Shaping a minibinder against a bacterial sugar phosphatase

A histidine on a loop, with a phenylalanine right beside it, marked our site on D,D-heptose 1,7-bisphosphate phosphatase from Myxococcota. All the structures and binding outcomes here came from a predictive model, and none was measured.

The target sequence: MIVHVPDRSRLRAGDHPRAALFLDRDGVLMEDVHFARSADDVRVLPRTREALDAVRADFALVVVTNQSGLARGFFDEEALAAMHAKLDEACALDAFYACPHHPEGAVARWASTCACRKPEPGLLLAAAEAHDLALDRSVMIGDAPRDVEAGRRAGVRSLLLENGHSLFEALEWIR

The starting minibinder, 77 residues long: MEELYEAAMKFLSPEQAKVVEEYSGEVEKILEAAEKVDADDDDIVAVIYEGLKAIADSGGEGNEEVIKEAISKLKAL

Here is the predicted structure of the unmutated complex.
Amino acid sequence: MIVHVPDRSRLRAGDHPRAALFLDRDGVLMEDVHFARSADDVRVLPRTREALDAVRADFALVVVTNQSGLARGFFDEEALAAMHAKLDEACALDAFYACPHHPEGAVARWASTCACRKPEPGLLLAAAEAHDLALDRSVMIGDAPRDVEAGRRAGVRSLLLENGHSLFEALEWIR
Amino acid sequence: MEELYEAAMKFLSPEQAKVVEEYSGEVEKILEAAEKVDADDDDIVAVIYEGLKAIADSGGEGNEEVIKEAISKLKAL
């Protein structure tokens, strides 16, 4: 997995173990353009920062994302870092956990099965271990069945963000 | 389906995209098969891209075989 913790991360803030909000990236924080490959493809969804600001006092904000474009050779780790830097500038997130793997990938080092490609829980479990997060008080929000299942396998309550619904609306239900 | 087609097209070179546009009937067959697949959209996009690239690289020769392979891969998702 590929991990990025921003310099201004609040992961160390507050009492531990800390509750986390695990967030899918595409279709939850930003527009899903199907294999975003550069910072120019990062288009933050409306009211995303407002929604996150309303809950960041209560949750570590952790992105958990499948990025099989790395395995397929559509972009590289430098492009991934640039996308996440732009997303962090807009959203002020605490950590990014990305799975680069796909069994059908063209890039040999990423062309495999793994424990971190959702619905496998490895991204959530790794973040919780590294940052002392309380999974039983955490929430996973994603826009696909694989996100809900990854949360379930990690022991994390999960919410499916349906088409036409915003992160802002979903976060009202957990506050 | 139009969204997934556009996503796949962005990974072609300008030269490849020109060739693909000349074979709209072949492209439509791949997209019709993709509409019937219940799979991760990213996996569908990747298979569409492989089919379009194969059409472009062959210069349109052997398109029946390329379409058959793409449809087979889509069904295997």

Those two target residues were H34 and F35, and the binder's first and fourth helices lay against them. Nearby, the target offered another ring, F74, and several arginines. Each step made two mutations in the current lead, meaning the best binder so far.

Step one tried D41L and V45Q in helix 4. Both original residues rested on target H34, and V45 also on F35. The pair ranked worse. Glutamine kept the valine's partners, but leucine only grazed H34. Looser packing or a polar group against the rings may have been the cost.

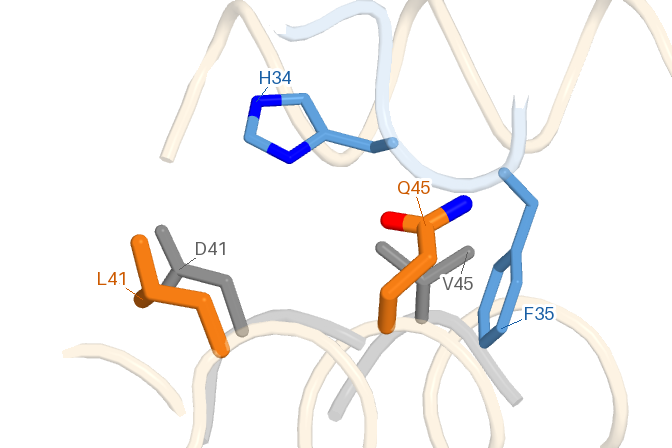
Binder V45Q and D41L beside target H34 and F35, with old side chains gray, new ones orange and target residues blue. These views use one predicted model apiece and draw its polar contacts as dashes; the description keeps to bonds found in a majority of the models.

Step two combined K10R with Y49H. In helix 1, K10 hydrogen-bonded to the target backbone from V33 to F35, while Y49 in helix 4 leaned on target F74. The prediction was essentially unchanged. Histidine kept the ring contact and arginine most of the bonds, suggesting passable substitutes, but neither was retained.

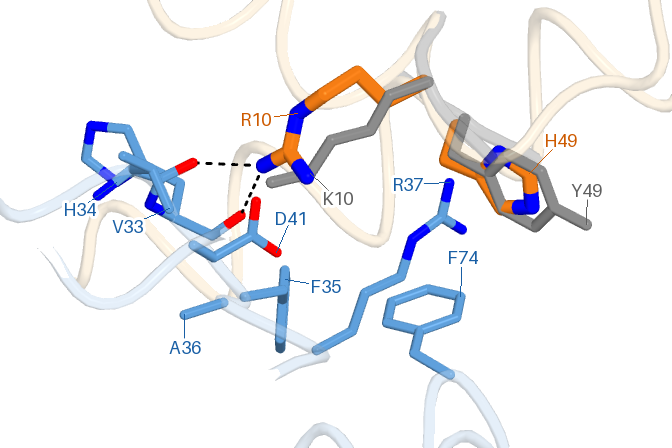
K10R and Y49H with target V33 through R37 and F74.

Next came E3Q and E50D. E3 had hydrogen-bonded to target H34, and E50 had just brushed target R72. This variant ranked about level and was set aside. Neither replacement held a steady contact, so the E3 bond was probably dispensable.

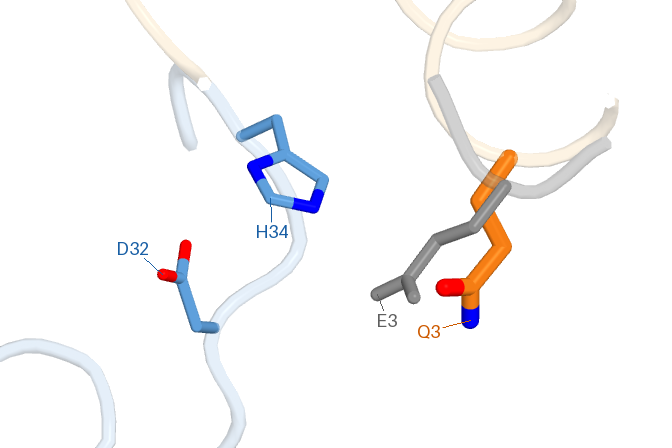
E3Q near target D32 and H34.

In step four, K10Y replaced the backbone-bonding lysine, and A46T changed a helix 4 alanine lying against target F35 and R72. By the model, binding became far less likely. No reliable arrangement emerged, so lost hydrogen bonds or an awkwardly branched threonine were only guesses at the cause.

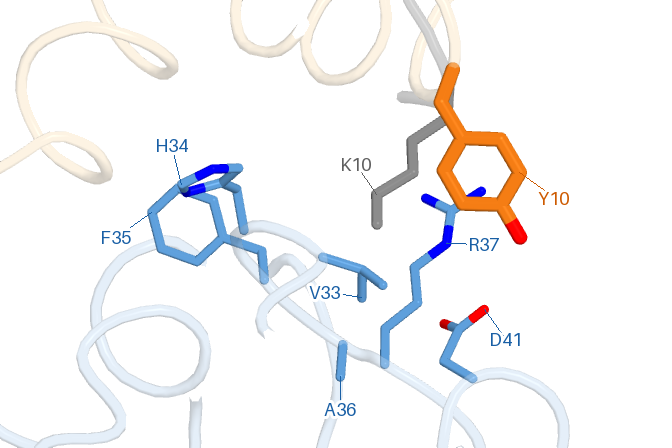
K10Y along target V33 through R37.

Step five paired F11M with A46E. F11 had nestled among target F35, R37 and F74, and A46 against F35 and R72. The variant came out far behind, without a trustworthy placement. Perhaps a charge beside the target's F35 ring was costly, even with an arginine close by.

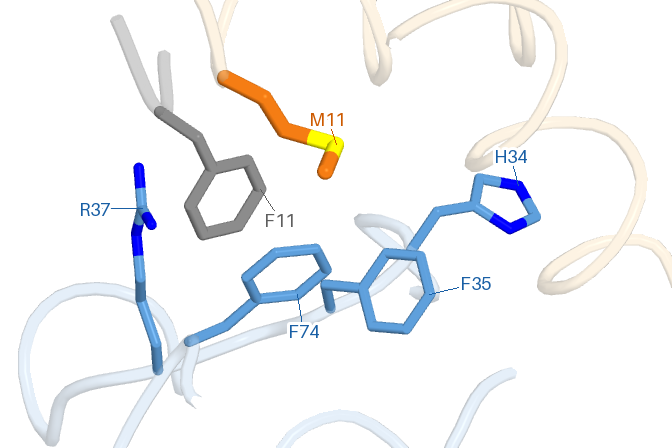
F11M among target F35, R37 and F74.

Step six made D41G and A46H, at residues touching target H34 and the F35 and R72 pair, respectively. Predicted affinity hardly moved, and the current lead stayed. Glycine largely let go of H34, while histidine kept the alanine's partners and reached target F74. Position 46 apparently had room for a ring, though gains and losses may have cancelled.

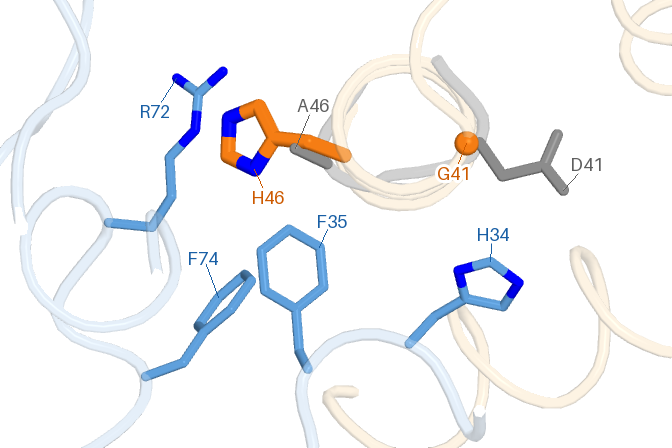
A46H and D41G with target H34, F35, R72 and F74.

Step seven introduced K10D and D43Q. K10 bonded to the target loop's backbone, and D43 formed salt bridges with target R72 and R117 and a hydrogen bond with H102. These mutations were expected to reduce affinity sharply. The model found no convincing complex, plausibly because glutamine could not form salt bridges and aspartate could not donate the lysine's hydrogen bonds.

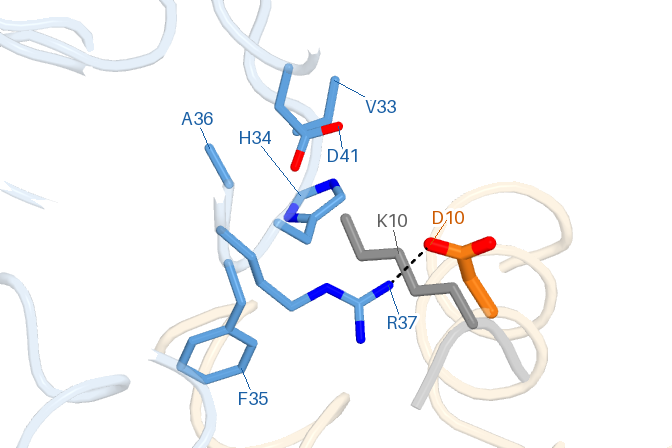
K10D beside target V33 through R37.

With F11H and Y49K, step eight changed both binder rings that touched target F74. The result ranked far worse. Its placement was uncertain, but two more polar side chains may have covered that greasy patch poorly.

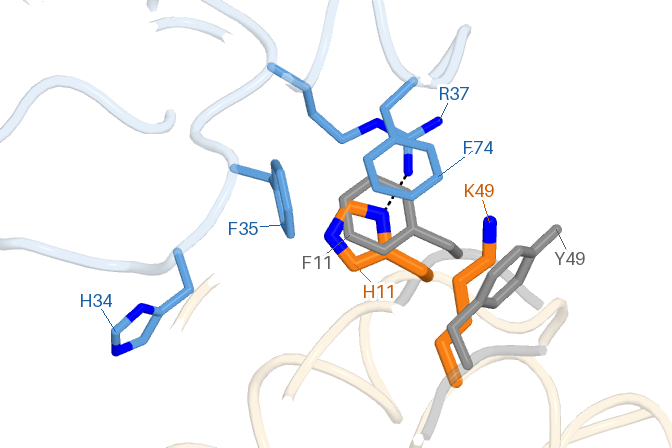
F11H and Y49K near target F35, R37 and F74.

Step nine joined Y23N, at a loop residue with no steady target contact, to Y49H, at the tyrosine on target F74. This design came out ahead in the prediction and became the current lead. H49 stayed on F74, N23 made no lasting contact, and binder K10 settled against target R37. Since Y49H had also appeared in a neutral pair, the contacts did not clearly explain the gain.

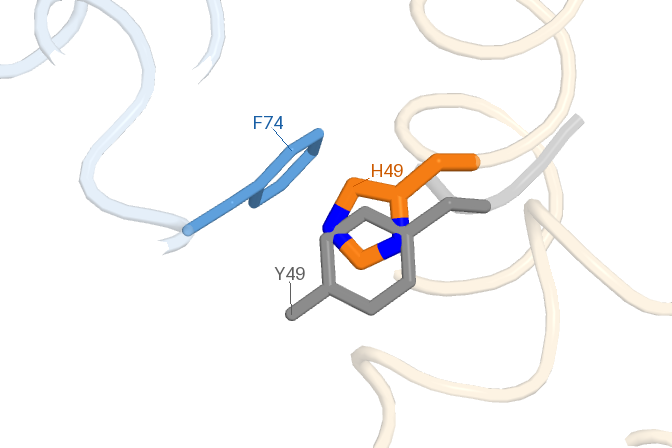
Y49H against target F74.

On that background, step ten tested A7V and A46S, at alanines then touching target H34 and R72, respectively. The variant was predicted to bind much more weakly. Valine still met H34 and serine gained a hydrogen bond to R72, but binder K10 lost its bonds to the target backbone. The bulkier valine may have nudged helix 1.

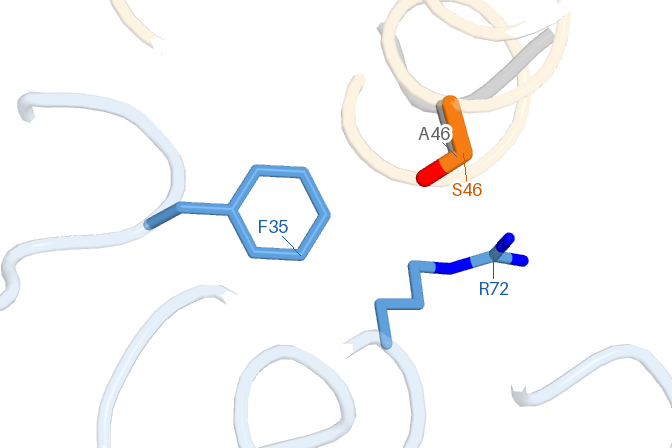
A46S with target F35 and R72.

Step eleven brought L4K and D42Y. L4 lay on target H34, and D42 lay on target F35, close to the like charge of D32. The pair fell far behind in the prediction, with no dependable binding geometry. Lysine may have spoiled a hydrophobic contact, or tyrosine may have been too large.

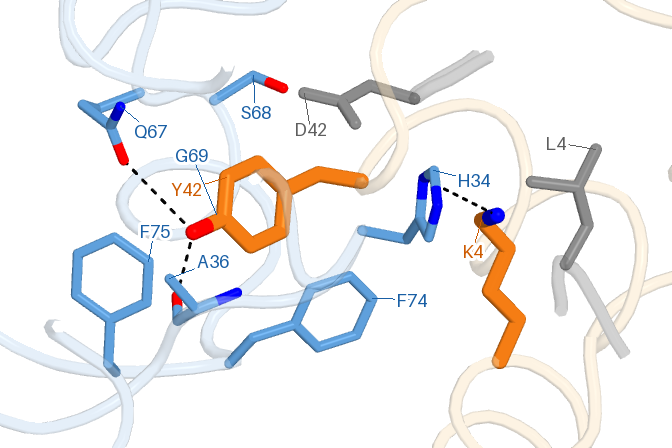
D42Y and L4K near target H34, S68 and F74.

Step twelve made L4Y and F11L in helix 1, where L4 touched target H34 and F11 touched target F35, R37 and F74. The mutations were expected to enhance affinity, and both were carried forward. Each kept its partners, and binder E3 and D41 gained hydrogen bonds to H34, although K10 lost its bonds to the target backbone. A better fit around the histidine seemed likely, but neither mutation could be credited alone.

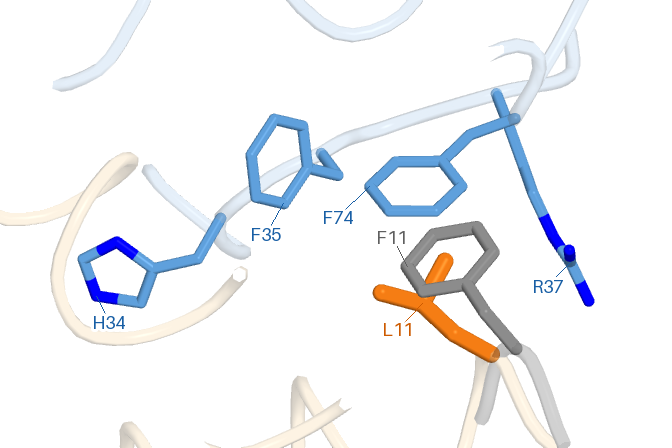
F11L among target F35, R37 and F74.

In step thirteen, D42M changed the aspartate on target F35, and H49Y restored tyrosine at the contact with target F74. The model made binding far less likely and could not place the binder reliably. Because tyrosine had served in the starting design, suspicion fell mainly on the methionine.

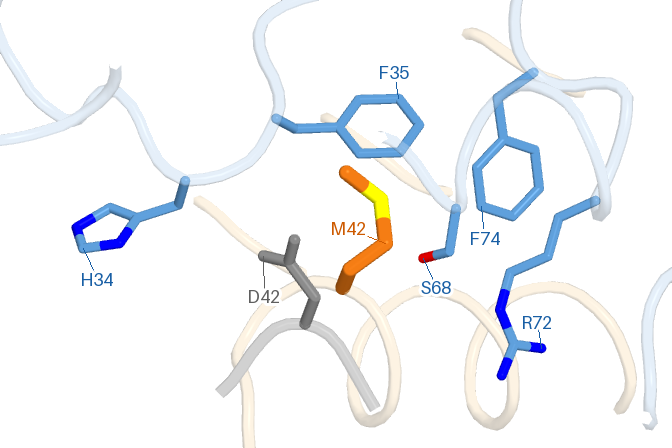
D42M near target H34, F35 and S68.

Step fourteen used D42H and V45I, where both old residues touched target F35 and V45 also touched H34. It ranked far worse. Both replacements contacted both rings, yet binder Y4 and D41 lost hold of H34. Added bulk may have displaced these neighbors.

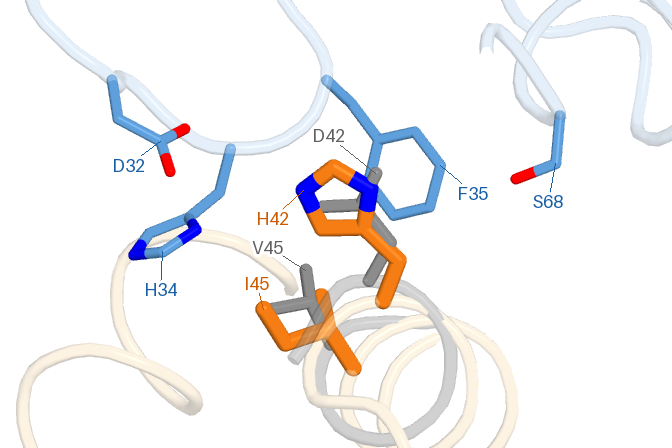
D42H and V45I with target D32, H34 and F35.

L11K and V45D followed in step fifteen. L11 had covered target F35, R37 and F74, and V45 had covered H34 and F35. Much weaker binding was predicted, and no credible complex formed. Burying charges against aromatic rings would probably cost too much lost hydration.

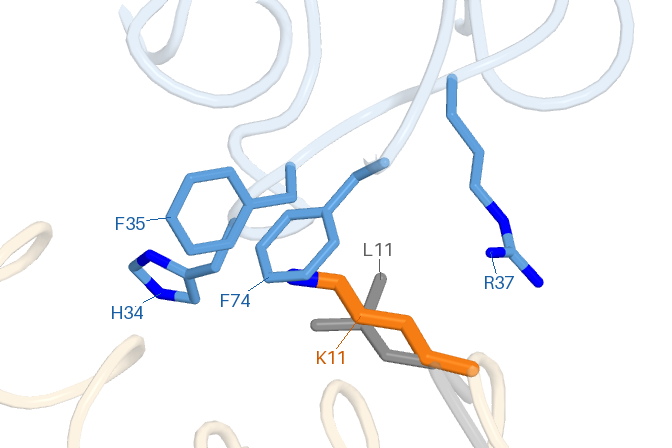
L11K, laid onto the earlier design's pose, with target F35, R37 and F74.

Step sixteen combined A7V, at the alanine on target H34, with E50Q, at a glutamate now salt-bridged to target R72. The design ranked worse. Valine kept its contact, but the bridge disappeared and binder L11 slipped off target F35. Lost charge, crowding or both could have been responsible.

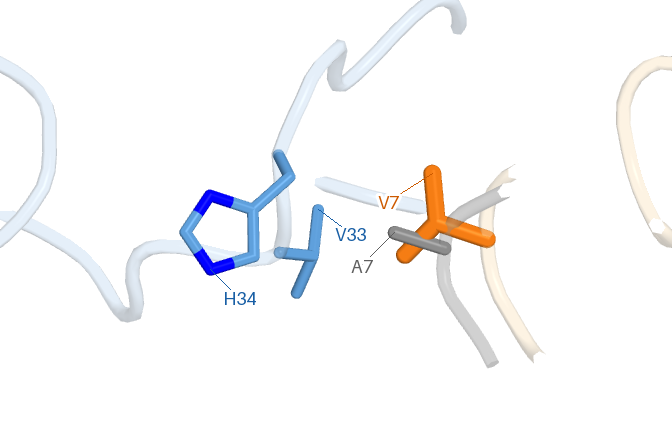
A7V beside target V33 and H34.

Step seventeen tried D40E and D41H. The binder's loop residue D40 paired with target R117 and R146, while D41 paired with R146 and hydrogen-bonded to H34. The variant came out behind in the prediction. E40 bridged only to R146, and H41 merely rested on H34, suggesting that a thinner polar network was to blame.

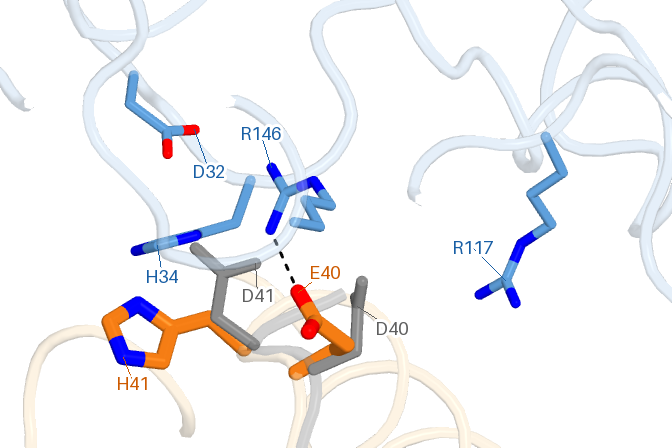
D41H and D40E with target H34, R117 and R146.

Step eighteen put D40E, at the aspartate between those arginines, together with D42H, at the one on target F35. A large drop in affinity was expected. H42 still touched F35, but E40 bridged only to target R117, and binder E50 lost target R72. With D40E common to this step and the previous one, histidine seemed more damaging at 42 than at 41.

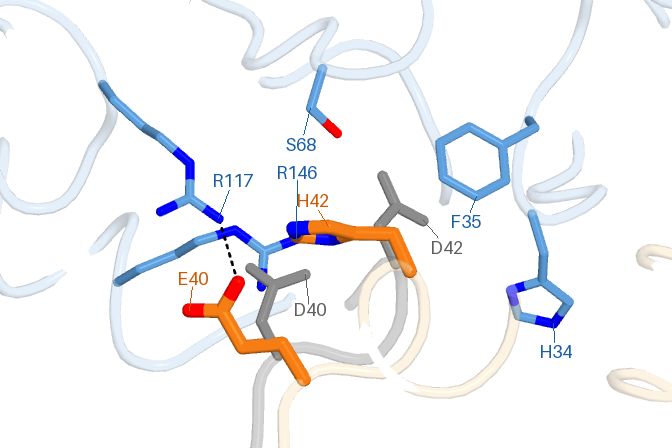
D42H and D40E with target F35, R117 and R146.

The best design overall came from step twelve. It carried L4Y, F11L, Y23N and Y49H, ranked far better than the start, and had a confidently predicted interface.

Its sequence: MEEYYEAAMKLLSPEQAKVVEENSGEVEKILEAAEKVDADDDDIVAVIHEGLKAIADSGGEGNEEVIKEAISKLKAL

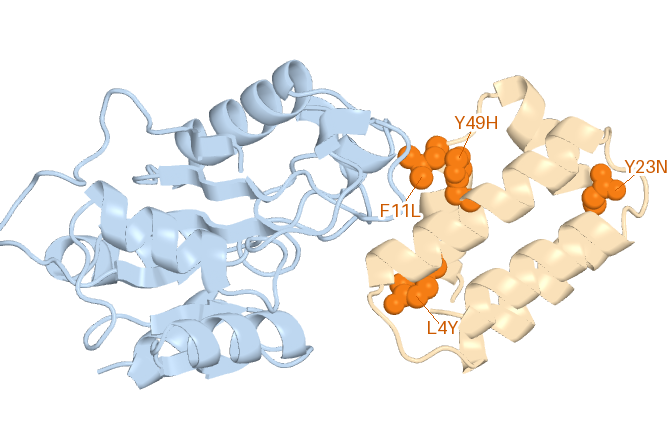
The whole final complex, with the target pale blue, the binder pale orange and side chains that differ from the start as orange spheres.

So what did this target want? The predictions favored uncharged packing over its H34, F35 and F74, supplied by binder Y4, A7, L11, V45 and H49. That meant rings at 4 and 49, a small residue at 7, and compact hydrophobic side chains at 11 and 45. Alanine suited position 46, although histidine was tolerated in one pairing. Around this patch, they favored acids at binder positions 40, 41, 43 and 50 to meet target R72, R117 and R146.

They also favored keeping binder D42, despite the like charge of target D32, since every variant with a larger residue there ranked far worse. The things to avoid were new charges against the aromatic patch, extra bulk at 7 or 42, and disturbing the salt-bridging acids, with the caution that every one of these lessons came from mutations made in pairs.